The target was a tail assembly chaperone from a viral metagenome, possibly a single domain of it: MLKIDLDIELEPLLTVTLGGQEYVVTDIRPQDAMDMSQLTGSDIVKLQELLAKVTGAPAETVGALGLRKTRKLIDAILTAIEEEAKAEAEKAKKGQEVRE

The starting design was a 93-residue minibinder: SEEEAREFARRKVDEAKEKIDAAEEKLEEKLEGNEELLEEVEEIADDAKESIEERQGFSPSVLPVLIAFQLAMTYLDMYFVALEAEYEAERRQ

Computed backbone of the complex, before any changes:
Amino acid sequence: MLKIDLDIELEPLLTVTLGGQEYVVTDIRPQDAMDMSQLTGSDIVKLQELLAKVTGAPAETVGALGLRKTRKLIDAILTAIEEEAKAEAEKAKKGQEVRE
Amino acid sequence: SEEEAREFARRKVDEAKEKIDAAEEKLEEKLEGNEELLEEVEEIADDAKESIEERQGFSPSVLPVLIAFQLAMTYLDMYFVALEAEYEAERRQ
């Protein structure tokens, strides 16, 4: 009998400290990723709003970031996703052949 | 399949490069006559495209997310250049 428990806690992607508070990014909702992919290069306000959704931080807190810190936040999220994906790929490669 | 994943990745990478080229072209229209900032925008675009190209080995479930965040960072970098151009224009008035 197959059982799956989706109430398990996922390991965090990263933790972000903003304004003296910690915000944990664990999973990125498909809608937030889709919205991010549809941004244009001049919509900084929308970008910061999406970053607030991704981090769980208040929009006011993220909106108060200077541009350099906003870039650091984006880079940190990107790096965390990339590192997790690389780790998962390496685990699959070592654990079994990729062939079908 | 692996082949389907490779074809998907190439398509997404090509689409992202086209978006970067479009953003670069639009910004360069604002920078006419400013060779220093034009050079900076070209570097931003080239670096972004290289970074996206390097990621095409990622799975179809991950690659679009990586590309979205890379594009966001690239657009922000170009926004910095646009702000610099406006600041320089104000000082020359």

The site was mostly helical. Target Ile28, Met36, Ile74, Ile77, Leu78 and Ile81 formed a hydrophobic patch around binder Phe69, with the target's charged Arg71, Asp75 and Glu82 nearby. The binder laid its third helix along this surface, adding contacts from its second helix and the connecting loop. All structures and binding outcomes here were computational estimates, and none was measured. Each round edited the incumbent, the best design so far.

## Round 1: Arg55Asn

Binder Arg55, in the second helix, rested against target Leu78 and formed a salt bridge with target Glu82. With Arg55Asn, predicted engagement with the target faded, and the starting design stayed. Asn55 made no lasting contact, probably because a short, neutral amide could neither reach as far nor pair with the acid's charge.

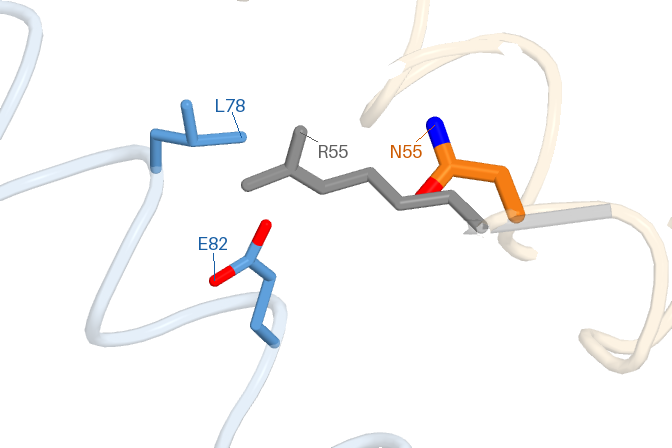
Arg55Asn is shown by target Leu78 and Glu82, with the old side chain gray, the new one orange and target residues blue. Only one of the repeated predictions is pictured each time, with dashes for its possible hydrogen bonds; the description keeps to bonds found in a majority of the models.

## Round 2: Ala72Phe + Tyr75Val

In the binder's third helix, Ala72 touched target Met36 and Ile74, while Tyr75 lay on the target loop at Thr40 and Gly41. The prediction placed Ala72Phe + Tyr75Val far below the incumbent, and it was dropped. No reliable bound arrangement emerged, so new contacts could not be read. Crowding by the ring or loss of the loop contact might have been responsible.

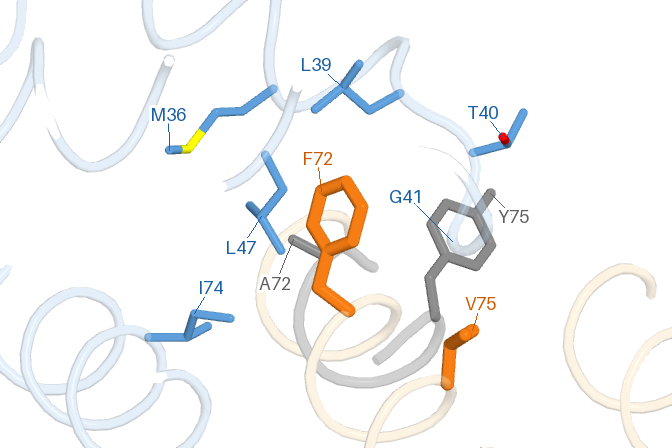
Ala72Phe + Tyr75Val is shown among target Met36, Leu39, Thr40, Gly41, Leu47 and Ile74.

## Round 3: Met73Arg + Phe80Asn

On the same binder helix, Met73 touched target Arg71 and Asp75, and Phe80 touched target Leu67. Compared with the incumbent, Met73Arg + Phe80Asn showed little change in predicted affinity and was not kept. Binder Arg73 formed a salt bridge with target Asp75 but also lay against target Arg71, so attraction and repulsion may have cancelled. Binder Asn80 still reached the leucine.

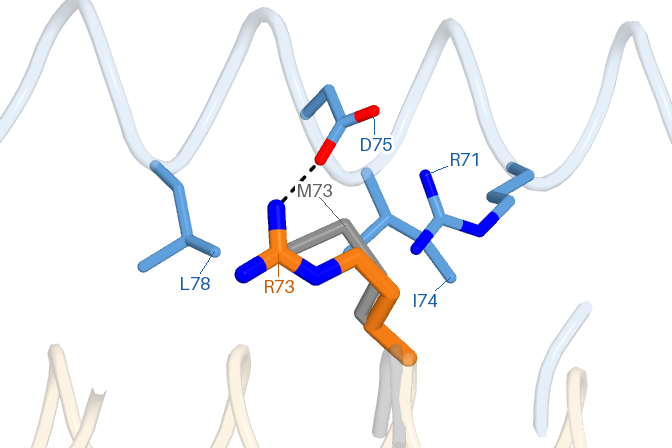
Met73Arg is shown with target Arg71, Ile74, Asp75 and Leu78.

## Round 4: Phe80Met

Binder Phe80, which met target Leu67 at one end of the interface, was now changed alone. Modelled engagement intensified, and the Phe80Met variant became the incumbent. Methionine touched the same leucine, so the contacts did not explain the gain. Its flexible hydrophobic chain may have fitted more comfortably than a rigid ring.

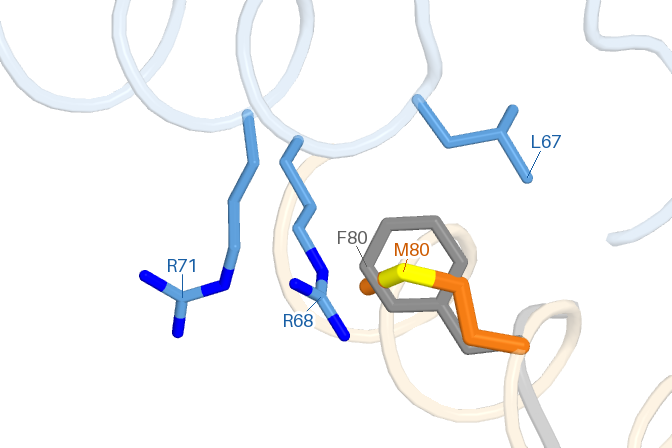
Phe80Met is shown with target Leu67, Arg68 and Arg71.

## Round 5: Leu66Phe + Tyr75Phe

Binder Leu66, early in the third helix, touched target Leu78, Ile81 and Glu82, while binder Tyr75 covered target Thr40 and Gly41. Leu66Phe + Tyr75Phe was computed to be about level with the incumbent, which stayed. Phe66 kept both hydrophobic partners but lost target Glu82, and Phe75 shifted to target Leu39 and Thr40. Contacts elsewhere came and went, suggesting a rearrangement without net benefit.

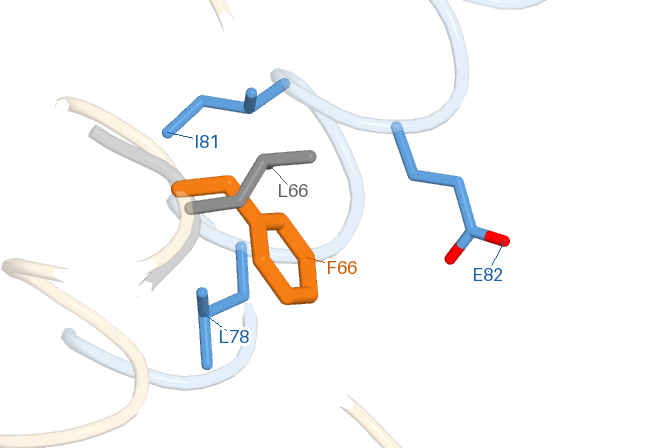
Leu66Phe is shown with target Leu78, Ile81 and Glu82.

## Round 6: Met73Ile

Binder Met73 lay against target Arg71 and Asp75. Relative to the incumbent, Met73Ile showed essentially unchanged predicted affinity and was set aside. Isoleucine kept target Asp75 and exchanged target Arg71 for Ile74, apparently an even trade at the border between charged and hydrophobic surface.

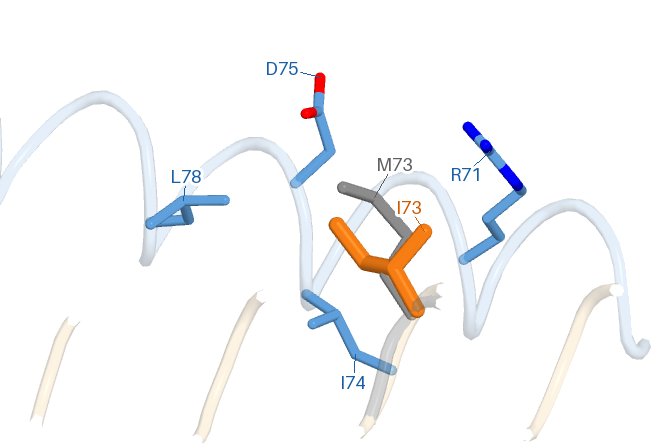
Met73Ile is shown with target Arg71, Ile74, Asp75 and Leu78.

## Round 7: Arg55Lys + Tyr79Glu

Binder Arg55 met target Leu78 and Glu82, while binder Tyr79, in the third helix, leaned on target Ile44 and Leu67. Predicted engagement remained steady with Arg55Lys + Tyr79Glu, so neither edit was adopted. Lys55 preserved both the packing and the salt bridge. Glu79 left the hydrophobic pair for target Ser42, a loss perhaps offset by new contacts from binder Met73 and Leu76.

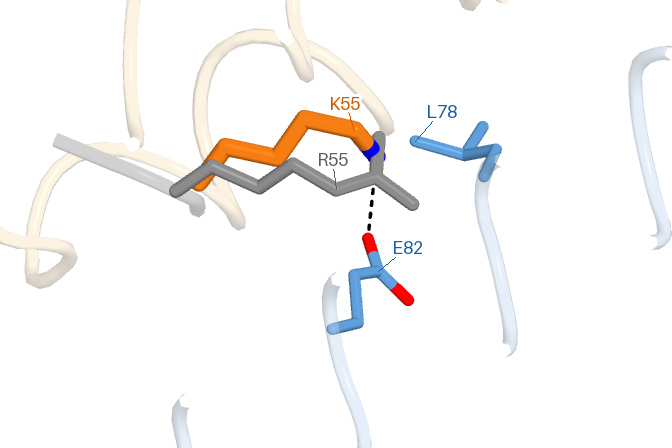
Arg55Lys is shown with target Leu78 and Glu82.

## Round 8: Met73Tyr + Asp77Asn

Binder Met73 touched target Arg71 and Asp75, and binder Asp77, a turn along, formed a salt bridge with that arginine. The prediction put Met73Tyr + Asp77Asn roughly level with the incumbent, which was retained. Asn77 replaced the salt bridge with a hydrogen bond, and Tyr73 added target Ile74. Extra packing may have compensated for the lost charge pair.

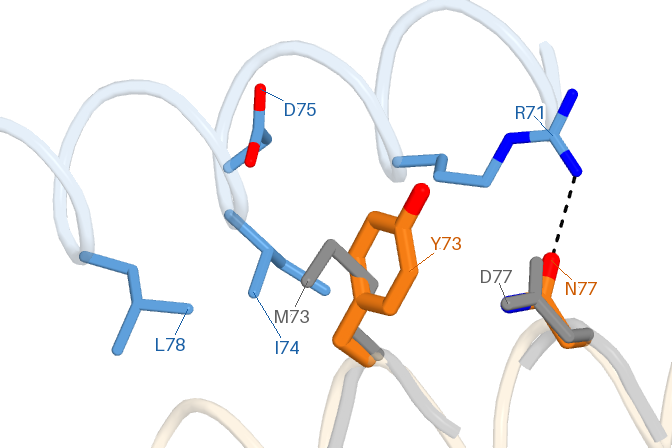
Met73Tyr + Asp77Asn is shown with target Arg71, Ile74, Asp75 and Leu78.

## Round 9: Arg55Ile + Phe58Arg

Binder Arg55 engaged target Leu78 and Glu82, while Phe58, in the binder's loop, lay across target Glu82, Ala85 and Lys86. Against the incumbent, Arg55Ile + Phe58Arg showed a loss of predicted affinity and was discarded. Ile55 only grazed target Glu82, and Arg58 scarcely reached target Ala85, which also lost its contact with binder Val62. Removing the salt bridge and the ring together probably loosened this end, although their shares could not be separated.

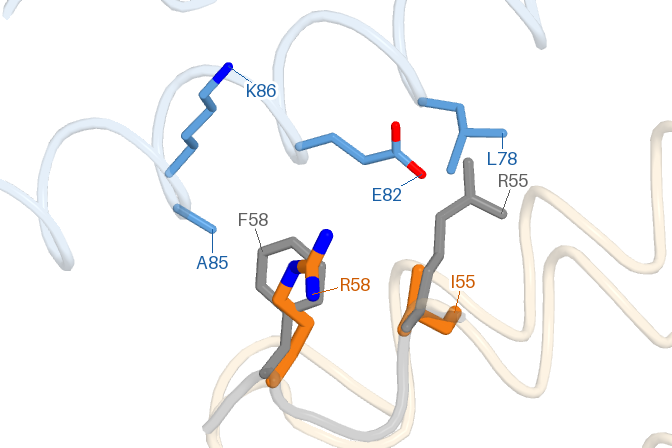
Arg55Ile + Phe58Arg is shown with target Leu78, Glu82, Ala85 and Lys86.

## Round 10: Phe58Trp + Ala72Leu

Binder Phe58 covered target Glu82, Ala85 and Lys86, and in this incumbent Ala72 touched target Met36. Modelled engagement faded sharply with Phe58Trp + Ala72Leu, and the pair was rejected. Trp58 kept the old ring's partners, while Leu72 added target Leu39, Leu47 and Ile74. Binder Val65 lost target Ala33. Either larger side chain might have disturbed the fit.

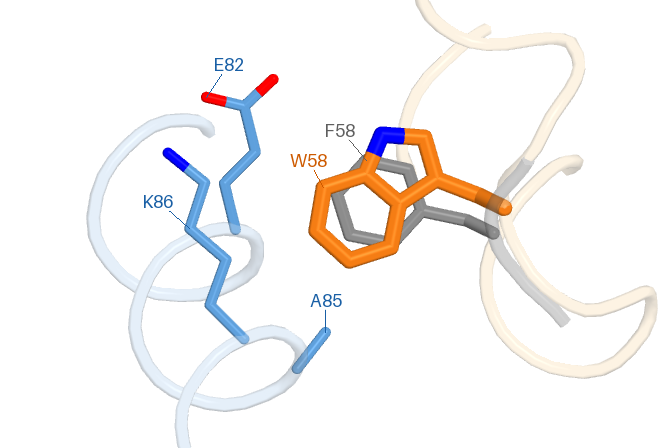
Phe58Trp is shown with target Glu82, Ala85 and Lys86.

## Round 11: Ala72Leu

Binder Ala72, against target Met36, was next edited by itself. Ala72Leu was computed to fall far below the incumbent and was dropped. Leucine again touched target Met36, Leu39, Leu47 and Ile74, and it sufficed for a large loss without the tryptophan. The added contacts likely reflected crowding where a methyl group had let the helices sit close.

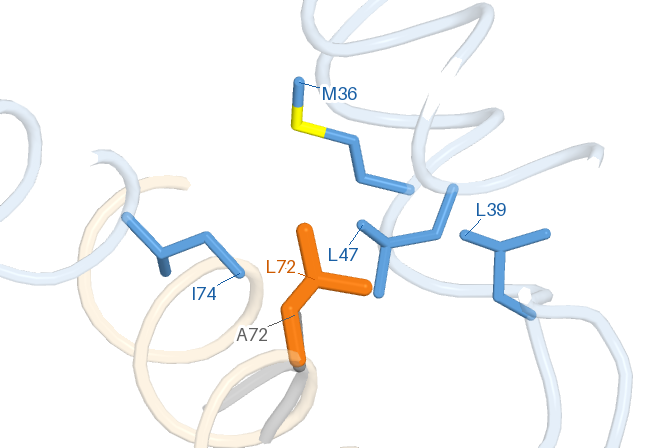
Ala72Leu is shown with target Met36, Leu39, Leu47 and Ile74.

## Round 12: Arg55Lys + Leu76Val

Binder Arg55 contacted target Leu78 and Glu82, and Leu76, in the binder's third helix, touched target Thr70 and Arg71. Compared with the incumbent, Arg55Lys + Leu76Val showed a gain in predicted affinity, and both edits were carried forward. Lys55 kept the packing and salt bridge, while Val76 met target Leu67. Binder Gln70 gained target Leu78 and binder Ala72 gained target Leu47, though binder Val65 eased away from target Ala33.

The smaller valine may have let the helix settle better. Lysine had brought no net gain alongside Tyr79Glu, but neither of the present edits was tested alone, so the credit belonged to the pair.

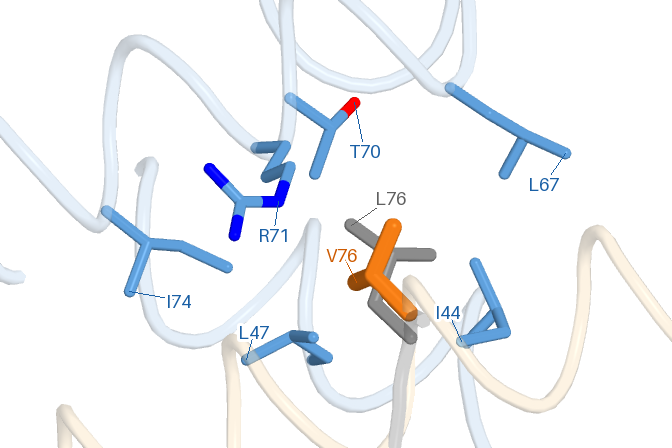
Leu76Val is shown with target Ile44, Leu47, Leu67, Thr70, Arg71 and Ile74.

## Round 13: Val41Ala

Binder Val41, in the second helix, had no persistent contact with the target. Expected engagement held steady with Val41Ala, and the incumbent stayed. Alanine made no contact either, although binder Tyr75 picked up target Leu39. The position was probably too remote for this trimming to matter.

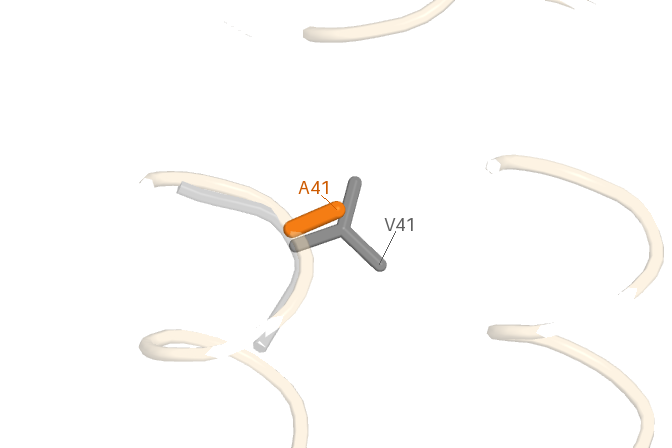
Val41Ala is shown with no target residue near enough to draw.

## Round 14: Val65Ile + Met73Ile

Binder Val65, early in the third helix, only brushed target Ile28, Ala33 and Ile81, while binder Met73 touched target Arg71 and Asp75. The prediction placed Val65Ile + Met73Ile about even with the incumbent, and it was not kept. Ile65 settled against target Ala33, and Ile73 added target Ile74. Both positions seemed to accommodate the extra packing without profiting from it.

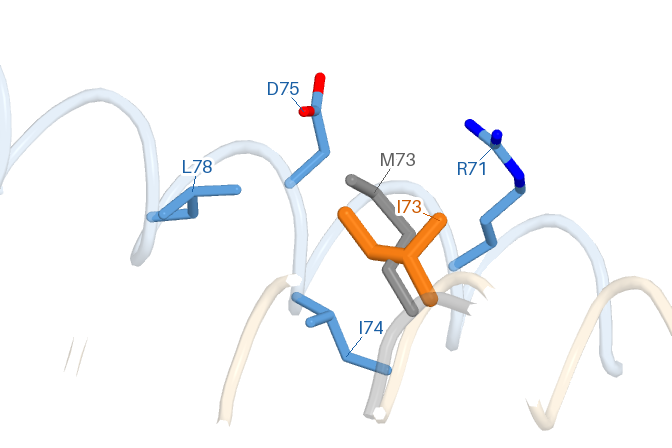
Met73Ile is shown with target Arg71, Ile74, Asp75 and Leu78.

## Round 15: Ala72Phe

Binder Ala72 now sat against target Leu47 and Ile74. Relative to the incumbent, Ala72Phe showed a large loss of predicted affinity and was rejected. The ring added target Leu39 and Leu50, but binder Ala68, Gln70 and Tyr79 lost target Ser37, Leu78 and Ile44, respectively. It probably wedged the surfaces apart, consistent with the large losses in every variant that enlarged this residue.

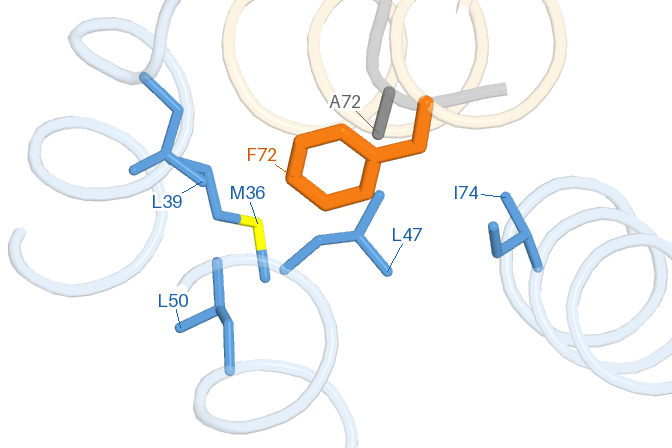
Ala72Phe is shown with target Met36, Leu39, Leu47, Leu50 and Ile74.

## Round 16: Tyr75Gly + Tyr79Gln

Binder Tyr75 rested on target Thr40 and Gly41, and binder Tyr79 on target Ile44 and Leu67. Predicted engagement remained about steady with Tyr75Gly + Tyr79Gln, leaving the incumbent in place. Gly75 only skimmed target Gly41, while Gln79 kept both of the tyrosine's partners. Neither ring therefore appeared essential.

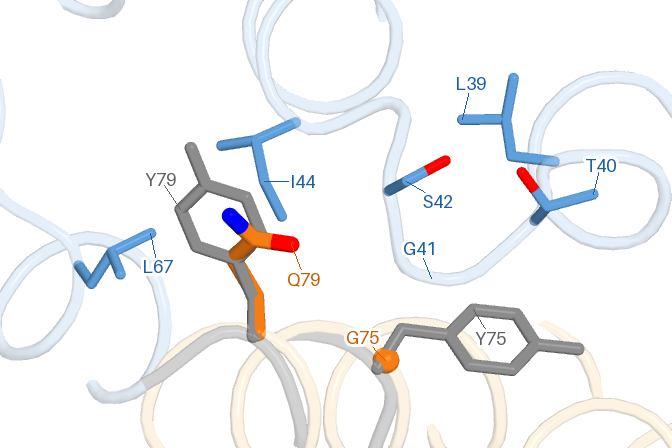
Tyr75Gly + Tyr79Gln is shown with target Leu39, Thr40, Gly41, Ser42, Ile44 and Leu67.

## The resulting design

The best design overall came from round 12 and carried Arg55Lys + Leu76Val + Phe80Met: SEEEAREFARRKVDEAKEKIDAAEEKLEEKLEGNEELLEEVEEIADDAKESIEEKQGFSPSVLPVLIAFQLAMTYVDMYMVALEAEYEAERRQ

It was predicted to bind better than the start. Its confidently modelled interface also included a hydrogen bond from binder Lys19 to the backbone of target Ser37.

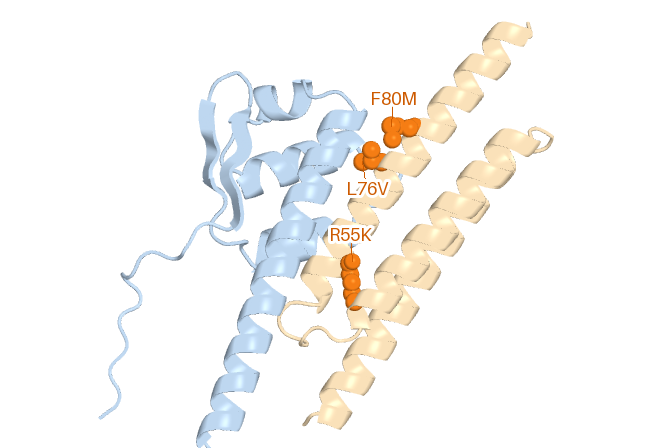
The final complex is shown with the target pale blue, the binder pale orange and the side chains changed from the start as orange spheres.

The predictions favored a close-fitting binder helix with Leu66 and Phe69 on the hydrophobic patch, although Phe69 was never varied, and a small alanine at position 72. At one end they favored a long, positive side chain at binder position 55, paired with target Glu82, beside an aromatic ring at 58 whose contribution was not isolated. At the other they favored methionine over phenylalanine at binder position 80 and, together with Lys55, valine at 76, both against target Leu67.

Binder positions 73, 75, 77 and 79 accepted other side chains, mostly in paired edits, without predicted gain. The changes to avoid were those that gave up the salt bridge at binder position 55 and, above all, bulk at 72, where added contacts came with much weaker predicted binding.